User: What is the target, and where does the antibody sit on it?

Expert: It is a thermonuclease from Roseibium sp. TrichSKD4, possibly just one domain. The site spans helices and neighbouring loops, mixing charged, polar and hydrophobic side chains. All structures and binding outcomes here are computed, with nothing measured.

User: The target sequence is: MYEYKAHVTSVYDADTITADIDLGFKAALKGVKLRLYSIDAPEMRGQEKEQGRISRDWLRERILGKDVFVRTYKDQTGKYGRWLAEIYPLDDQRQSYNAMLVAEGLAKPAFYT

The starting antibody Fv is: VH: EVQLQESGPSLVKPSQTLSLTCSVTGDTTRIIYWSWIRKFPGNKLEYMGYISLSGNTEYHPSLKSRISITRDTSKNQHYLQLSSVTTEDTATYYCANGGFRYWGEGTLVTVSA VL: DIVLTQSPATLSVTPGDSVSLSCRASQSINKFLHWYQQKSHESPRLLIKYASTLESGIPSRFSGSGSGTDFTLSINSVETEDFGMYFCQQLASSISTFGGGTKLEIK

Modelled complex:
Amino acid sequence: MYEYKAHVTSVYDADTITADIDLGFKAALKGVKLRLYSIDAPEMRGQEKEQGRISRDWLRERILGKDVFVRTYKDQTGKYGRWLAEIYPLDDQRQSYNAMLVAEGLAKPAFYT
Amino acid sequence: EVQLQESGPSLVKPSQTLSLTCSVTGDTTRIIYWSWIRKFPGNKLEYMGYISLSGNTEYHPSLKSRISITRDTSKNQHYLQLSSVTTEDTATYYCANGGFRYWGEGTLVTVSA
Amino acid sequence: DIVLTQSPATLSVTPGDSVSLSCRASQSINKFLHWYQQKSHESPRLLIKYASTLESGIPSRFSGSGSGTDFTLSINSVETEDFGMYFCQQLASSISTFGGGTKLEIK
């Protein structure tokens, strides 16, 4: 599990964002899609669309265009290229945004069995 | 901001169905989950389950065969039904939002012959 | 099923004392924990969210700490209005659970 500073460039929904990842030593990955680990946000399509916007807008107003810390997890089923992450405020790492979304009633825990 | 109020019968006979209504007023634009919680004699709290804006539900495993949470969006109400009650279901019943910031006043339901 | 164990069950103190209440989880819940106060004939009142964030309108004498399995609610200089029941709640699973409570009473 690794930690990175990242700049959030888009928030698609409350569990899917895009960020530029600082790898250190003048190296960066641009446009990395991050899936927020262990939570399930309401869908941005279909019957849950209104709920999805509520949760997305909460997250968007807190992280869009800002820097965050990212703690990563790798997909254990083998395909490399998707980043599972916990994301944190730079100035307060007591709580992940993942945890805040659940505690505010904007997402549900989603541990994969 | 948001007010919740439980209503329904205060006395229910064993084997009947307990039915309660939660009426919601105020600004609900940021609330997507509604929960029911009960407090037994002796101060033990039990989370019973929730309903989302789209009607998705999840229930405490011990209640899953007897519980139903439903909603009427046009009335800003959600409902608890608990079938086949026994004296063990005597409790104060609360409704709350998914973030648990807003709670109803609670209603005592006694199950007795 | 995530079990929360609160200790002590009862805590007797004099106003002005500082106290700590414990909540221990049966497995890691990260910081997915809320603290509540409940006085007689009242609904639960959210005090602390996410283990350590003070809810709006709650006096600063309340604070929370911990992560993983061990959590603490601290009250600096207890006031007479603080007596009552205190509960922790985990939100790490979609069906949350509550601790058994700590009664804070006047000595």
């Amino acid at each position: 599990m690794y930690e990175y500073k990242a700049h959030v460039t888009s928030v698609y929904d409350a569990d899917t964002i895009t960020a530029d990842i600082d790898l250190g030593f003048k190296a960066a990955l641009k446009g990395v899609k991050l899936r927020l680990y262990s939570i399930d946000a309401p869908e941005m399509r279909g019957q849950e669309k209104e709920q999805g916007r509520i949760s997305r807008d909460w997250l968007r107003e807190r992280i869009l265009g800002k820097d965050v810390f990212v703690r990563t997890y790798k997909d254990q089923t083998g395909k490399y290229g998707r980043w599972l992450a916990e994301i944190y405020p730079l100035d307060d790492q007591r709580q992940s945004y993942n945890a805040m979304l659940v505690a505010e009633g904007l997402a549900k825990p989603a541990f994969y069995t | 901001e948001v007010q919740l109020q439980e209503s329904g019968p205060s006395l229910v006979k064993p084997s009947q169905t307990l039915s309660l209504t939660c009426s919601v007023t105020g600004d609900t634009t940021r609330i997507i989950y509604w929960s029911w919680i009960r407090k037994f004699p002796g101060n033990k709290l039990e989370y019973m389950g929730y309903i989302s804006l789209s009607g998705n539900t999840e229930y405490h495993p011990s209640l899953k065969s007897r519980i139903s949470i439903t909603r009427d969006t046009s009335k800003n109400q959600h409902y608890l039904q608990l079938s086949s009650v026994t004296t063990e279901d005597t409790a104060t019943y609360y409704c709350a939002n998914g973030g648990f910031r807003y709670w109803g006043e609670g209603t005592l339901v006694t199950v007795s012959a | 099923d995530i079990v929360l164990t609160q200790s002590p069950a009862t805590l007797s103190v004099t106003p002005g004392d500082s106290v700590s209440l414990s909540c221990r989880a049966s497995q890691s819940i990260n910081k997915f924990l809320h603290w509540y106060q409940q006085k007689s004939h009242e609904s639960p009142r959210l005090l602390i969210k996410y283990a350590s964030t003070l809810e709006s309108g709650i006096p600063s004498r309340f604070s929370g700490s911990g992560s993983g399995t061990d959590f603490t609610l601290s009250i600096n200089s207890v006031e007479t209005e603080d007596f009552g029941m205190y509960f922790c709640q985990q939100l790490a699973s979609s069906i949350s659970t509550f601790g058994g409570g700590t009664k804070l009473e006047i000595k």

Numbering runs sequentially along each chain. Antibody residues carry HC (heavy chain) or LC (light chain), and unlabelled residues are the target's. What does HC Gly99Asp, in CDR-H3, do?

Expert: Computed binding goes down sharply. The glycine lies at the edge of contact with Ala103, Glu104 and Gly105, and the variant has no reliable placement. Aspartate probably crowds this spot and brings negative charge near Glu104.

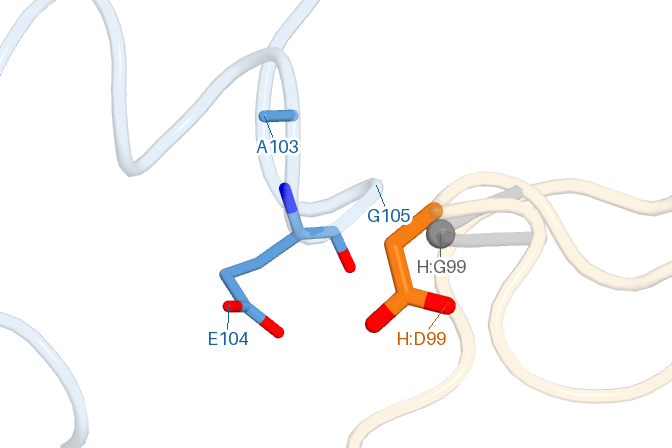
HC Gly99Asp overlaid on the earlier pose near Ala103, Glu104 and Gly105, with old side chains gray, new ones orange and target residues blue. Here and below, any dashes link polar atoms that lie close in one sampled model; the text counts only contacts that most of the models share.

User: What about HC Tyr33Leu/Asn56Leu, in CDR-H1 and CDR-H2?

Expert: This design is a poorer predicted binder. HC Tyr33 rests against Gly105 and Lys108, and HC Asn56 hydrogen-bonds to Glu48. With the leucines, the pose is uncertain. Losing the broad ring or the polar amide could each matter.

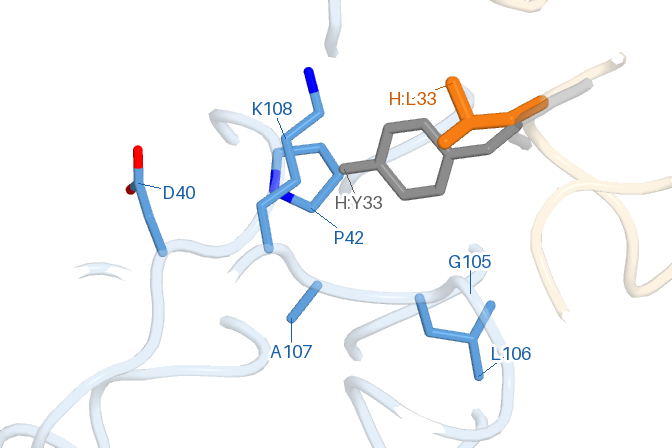
HC Tyr33Leu near Gly105, Leu106 and Lys108.

User: And HC Leu53Thr/Ser54Asp with LC Ser52Ala, in both CDR2 loops?

Expert: It is predicted to bind more weakly, with no dependable pose. Originally, HC Leu53 lies against Gln51 and hydrogen-bonds to it through the backbone, while HC Ser54 touches Gln47 and also bonds to Gln51. LC Ser52 only grazes Arg94 and Gln95. Aspartate may be unwelcome near Glu48 and Glu50, but no change is isolated.

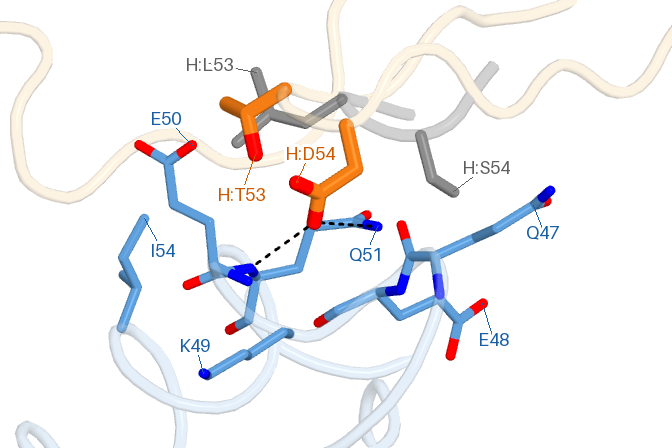
HC Leu53Thr/Ser54Asp near Gln47, Glu48, Glu50 and Gln51.

User: How does HC Asn56Lys fare?

Expert: Computed binding holds steady. Despite its opposite charge, lysine only brushes Glu48, and the hydrogen bond disappears, suggesting it is dispensable. Elsewhere, LC Ala92 meets Phe111 and LC Tyr50 loses its backbone bond to Gln95.

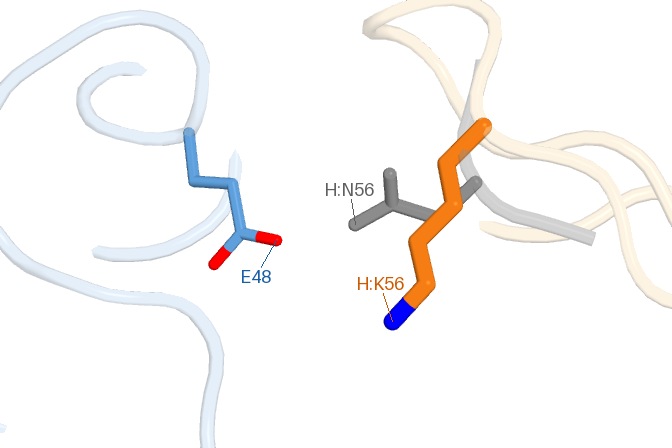
HC Asn56Lys beside Glu48.

User: What happens with LC Ser52Trp, in CDR-L2?

Expert: Predicted binding is about the same. Serine skims Arg94 and Gln95, and tryptophan skims just Arg94, so the large ring apparently finds no pocket. LC Gln27 gains contact with Tyr112, while LC Lys31 loses its hydrogen bond to the Arg94 backbone.

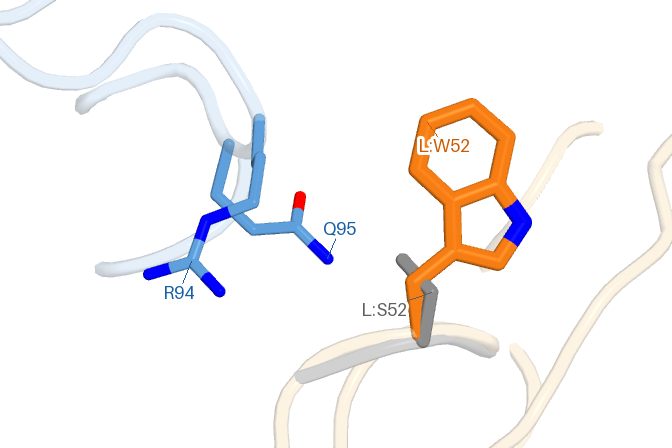
LC Ser52Trp near Arg94 and Gln95, with the old binder overlaid on the new pose.

User: And HC Arg30Ser, in CDR-H1?

Expert: There is little change in computed binding. Arginine forms a salt bridge with Glu61 but sits near the positive Arg62, so attraction and repulsion may roughly cancel. Serine only brushes Ile54 and Leu106. LC Phe32 gains contact with Ser38, while the bonds from LC Lys31 to Arg94 and LC Tyr50 to Gln95 go. The starting design remains the running best.

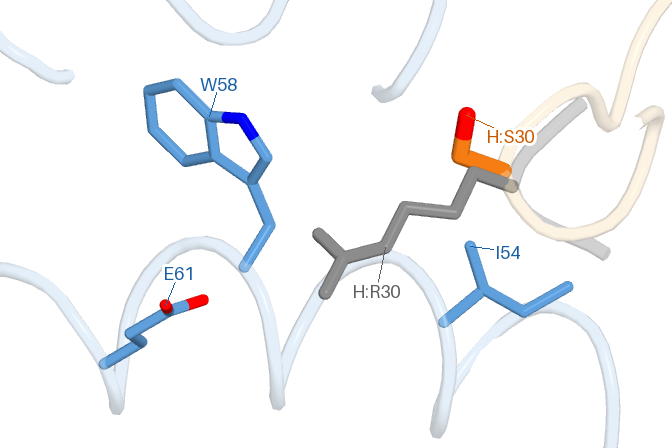
HC Arg30Ser near Ile54, Trp58 and Glu61.

User: What about HC Leu53Ile with LC Phe32Leu/Ala92Leu, the latter pair in CDR-L1 and CDR-L3?

Expert: This is a much poorer predicted binder, and its position is unresolved. In the running best, HC Leu53 meets Gln51, LC Phe32 covers Ala99 and Val102, and LC Ala92 just reaches Pro109 and Phe111. The changes are all hydrophobic, so shape is the likely problem, though any of them could be responsible.

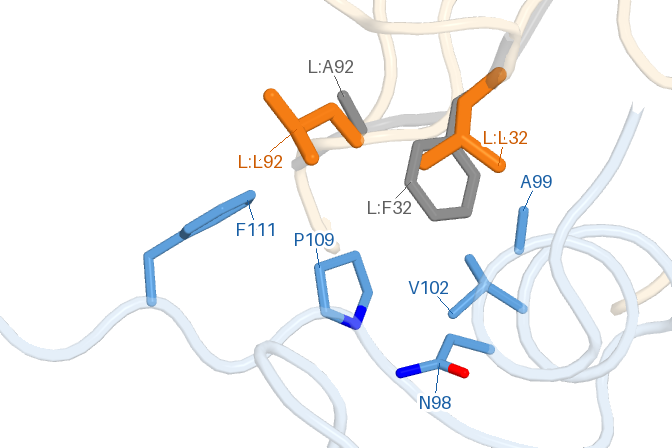
LC Phe32Leu/Ala92Leu overlaid on the earlier pose near Ala99, Val102, Pro109 and Phe111.

User: How about HC Thr29Ile/Ile32Thr/Tyr50Ser, across CDR-H1 and CDR-H2?

Expert: Computed binding goes down steeply, and no trustworthy pose emerges. HC Thr29 hardly meets Ile54, but HC Ile32 nestles among Pro42, Gln51, Ile54 and Leu106, and HC Tyr50 leans on Lys108. Making those two smaller and more polar plausibly removes useful packing, although their effects cannot be separated.

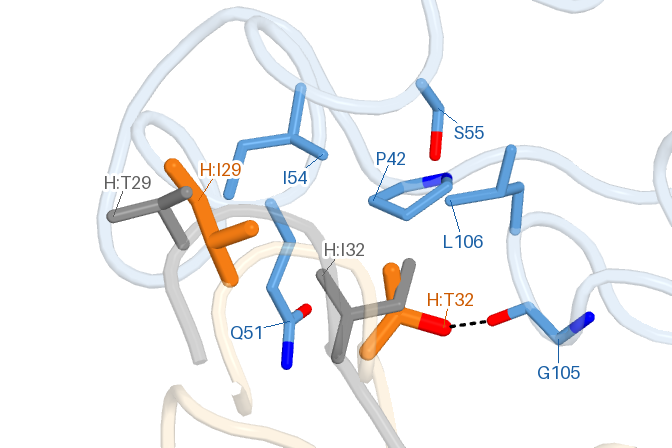
HC Thr29Ile/Ile32Thr near Pro42, Gln51, Ile54 and Leu106.

User: What does LC Lys31Ser/Ser94Leu, in CDR-L1 and CDR-L3, do?

Expert: It is predicted to bind more tightly and becomes the running best. LC Ser31 gives up lysine's bond to the Arg94 backbone and only grazes that residue. LC Leu94 settles against Lys108, where serine made glancing contact with Lys108 and Pro109. LC Phe32 and LC Ala92 also gain contact with Phe111. Added nonpolar packing may explain the gain, but neither change is isolated.

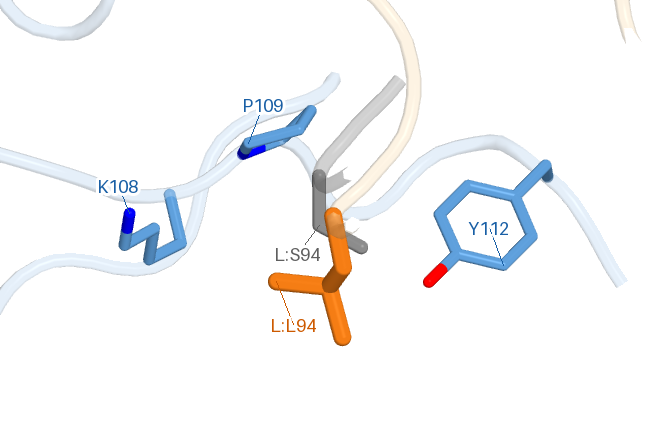
LC Ser94Leu near Lys108, Pro109 and Tyr112.

User: From there, what about HC Ser54Lys?

Expert: It is predicted to bind far more weakly. Serine touches Gln47 and hydrogen-bonds to Gln51, whereas lysine leaves the pose in doubt. The design with aspartate here, among other changes, also lost ground, so a small neutral side chain may fit better than either charge.

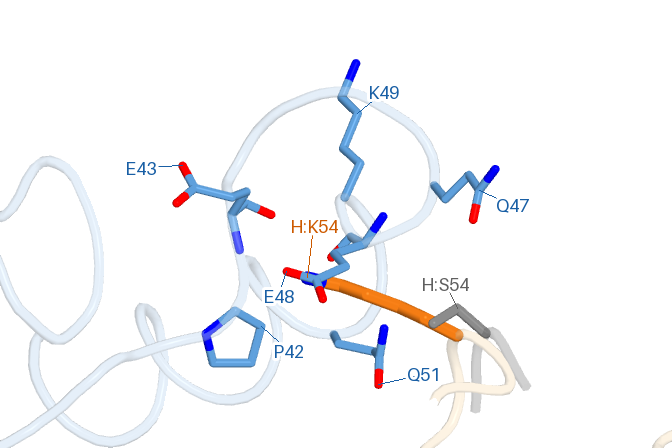
HC Ser54Lys overlaid on the earlier pose near Gln47, Glu48 and Gln51.

User: And HC Ile32Leu?

Expert: Computed binding goes down a long way. Isoleucine fits against Gln51, Ile54 and Leu106, while the leucine design has no convincing placement. The two are isomers, so shape seems decisive. The earlier threonine shares isoleucine's branching but lacks its size and nonpolar character, which suggests branching alone is insufficient.

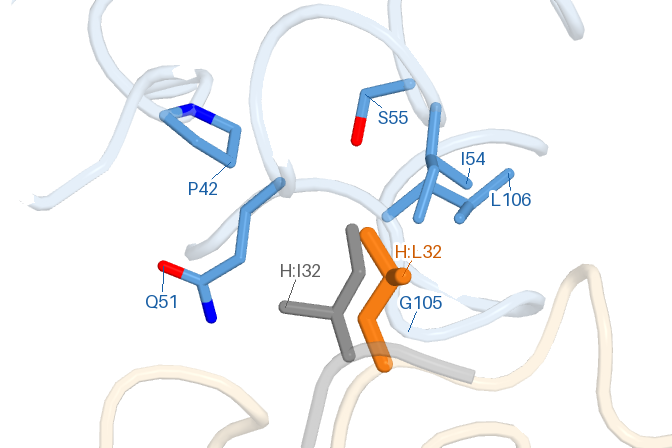
HC Ile32Leu among Gln51, Ile54 and Leu106.

User: How does LC Thr53Tyr, in CDR-L2, fare?

Expert: Predicted binding stays level, so the change is not kept. Threonine scarcely reaches Gln95, while tyrosine hydrogen-bonds to Asp92 and lies against Asp92, Arg94 and Gln95. The contacts do not explain why this brings no gain.

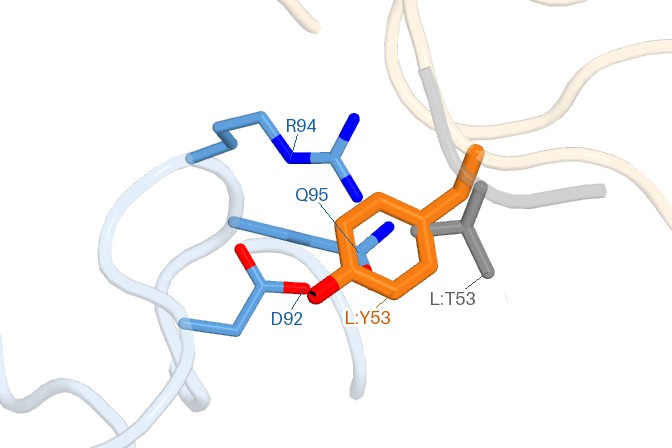
LC Thr53Tyr near Asp92, Arg94 and Gln95.

User: What about LC Tyr50Val, in the same loop?

Expert: This is a better predicted binder and takes over as the running best. Tyrosine spreads across Gln95, Ala99, Met100 and Ala103, whereas valine keeps only the alanines. A compact hydrophobic group may sit more comfortably against that helix surface.

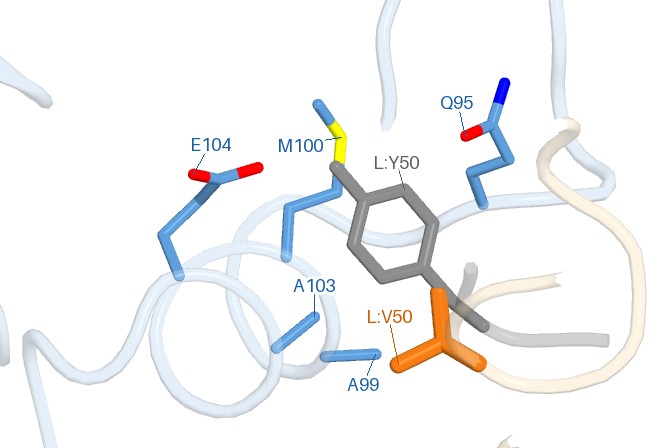
LC Tyr50Val near Gln95, Ala99, Met100 and Ala103.

User: And LC Ala92Val/Ser96Thr, both in CDR-L3?

Expert: Computed binding goes down. LC Ala92 touches Phe111, but valine meets Tyr112 instead, and LC Phe32 loses Phe111 too. Neither residue at LC position 96 makes lasting target contact. The pair may shift the loop away from Phe111.

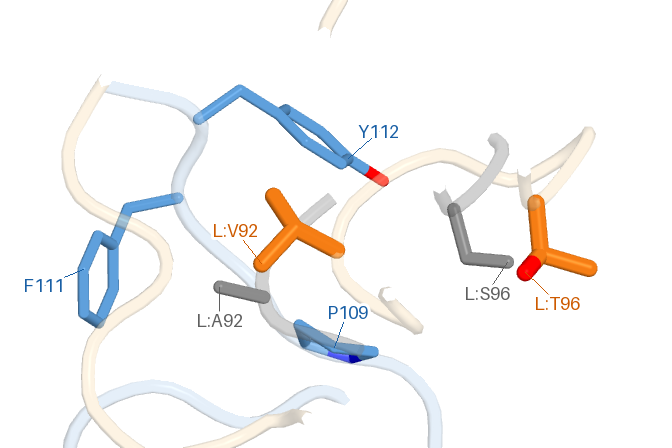
LC Ala92Val/Ser96Thr near Pro109, Phe111 and Tyr112.

User: What happens with LC Ser31Arg/Ala92Val/Ser93Gly?

Expert: The design is predicted to bind more tightly, making it the running best. LC Ser31 only brushes Ala99, whereas arginine lies along Gln95 and Ala99 and hydrogen-bonds to Gln95. LC Val92 now keeps Phe111 and adds Pro109. LC Gly93 loses serine's faint contact with Pro109. The HC Asn56 bond to Glu48 and the LC Leu94 contact with Lys108 also go. Glycine's flexibility might help valine settle, but the credit belongs to the combination.

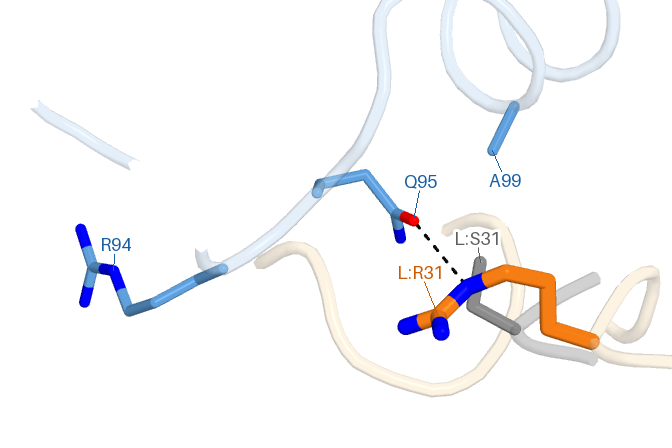
LC Ser31Arg near Arg94, Gln95 and Ala99.

User: How about HC Thr29Leu with LC Asn30Tyr, in both CDR1 loops?

Expert: Computed binding is essentially unchanged, and neither change is kept. HC Leu29, like threonine, only skims Ile54. LC Asn30 touches Phe111, and tyrosine adds contact with Tyr37 and Ser38 plus hydrogen bonds to Tyr73 and Glu86. Why these bring no benefit is unclear.

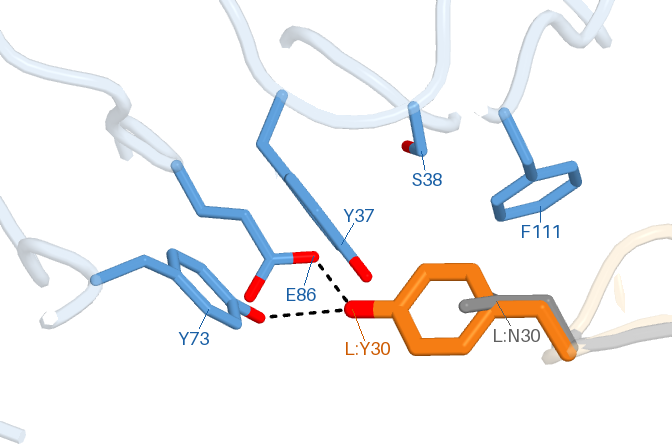
LC Asn30Tyr near Tyr37, Ser38, Tyr73, Glu86 and Phe111.

User: Which design is best overall?

Expert: The one carrying LC Lys31Arg/Tyr50Val/Ala92Val/Ser93Gly/Ser94Leu, with the original HC. It is a far better predicted binder than the start, and its modelled interface is confident.

Its sequence is: VH: EVQLQESGPSLVKPSQTLSLTCSVTGDTTRIIYWSWIRKFPGNKLEYMGYISLSGNTEYHPSLKSRISITRDTSKNQHYLQLSSVTTEDTATYYCANGGFRYWGEGTLVTVSA VL: DIVLTQSPATLSVTPGDSVSLSCRASQSINRFLHWYQQKSHESPRLLIKVASTLESGIPSRFSGSGSGTDFTLSINSVETEDFGMYFCQQLVGLISTFGGGTKLEIK

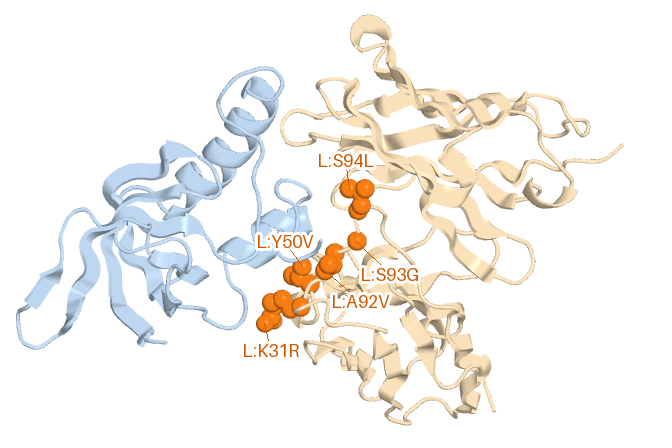
The final complex, with the target pale blue, the binder pale orange and side chains that differ from the start as orange spheres.

User: So what does this target want from a binder?

Expert: On the HC, the predictions favor isoleucine at 32 against Ile54 and Leu106, small neutral serine at 54 near Gln47, and glycine at 99. The best design also keeps HC Leu53 against Gln51 and the rings of HC Tyr33 and HC Tyr50 against Lys108, though these were only changed in combinations. HC Arg101 and LC Lys49 pair with Glu104, but neither was varied.

On the LC, they favor compact valine at 50 against Ala99 and Ala103. They also favor, as a set, LC Arg31 reaching Gln95 and LC Val92 against Pro109 and Phe111, with LC Gly93, LC Leu94 and the retained LC Phe32 ring, which covers Val102 and Phe111.

They argue against reshaping HC Ile32, putting charge at HC 54 or 99, and pulling the LC away from Phe111. Larger aromatics at LC 30, 52 and 53 bring no predicted gain, even where they add contacts.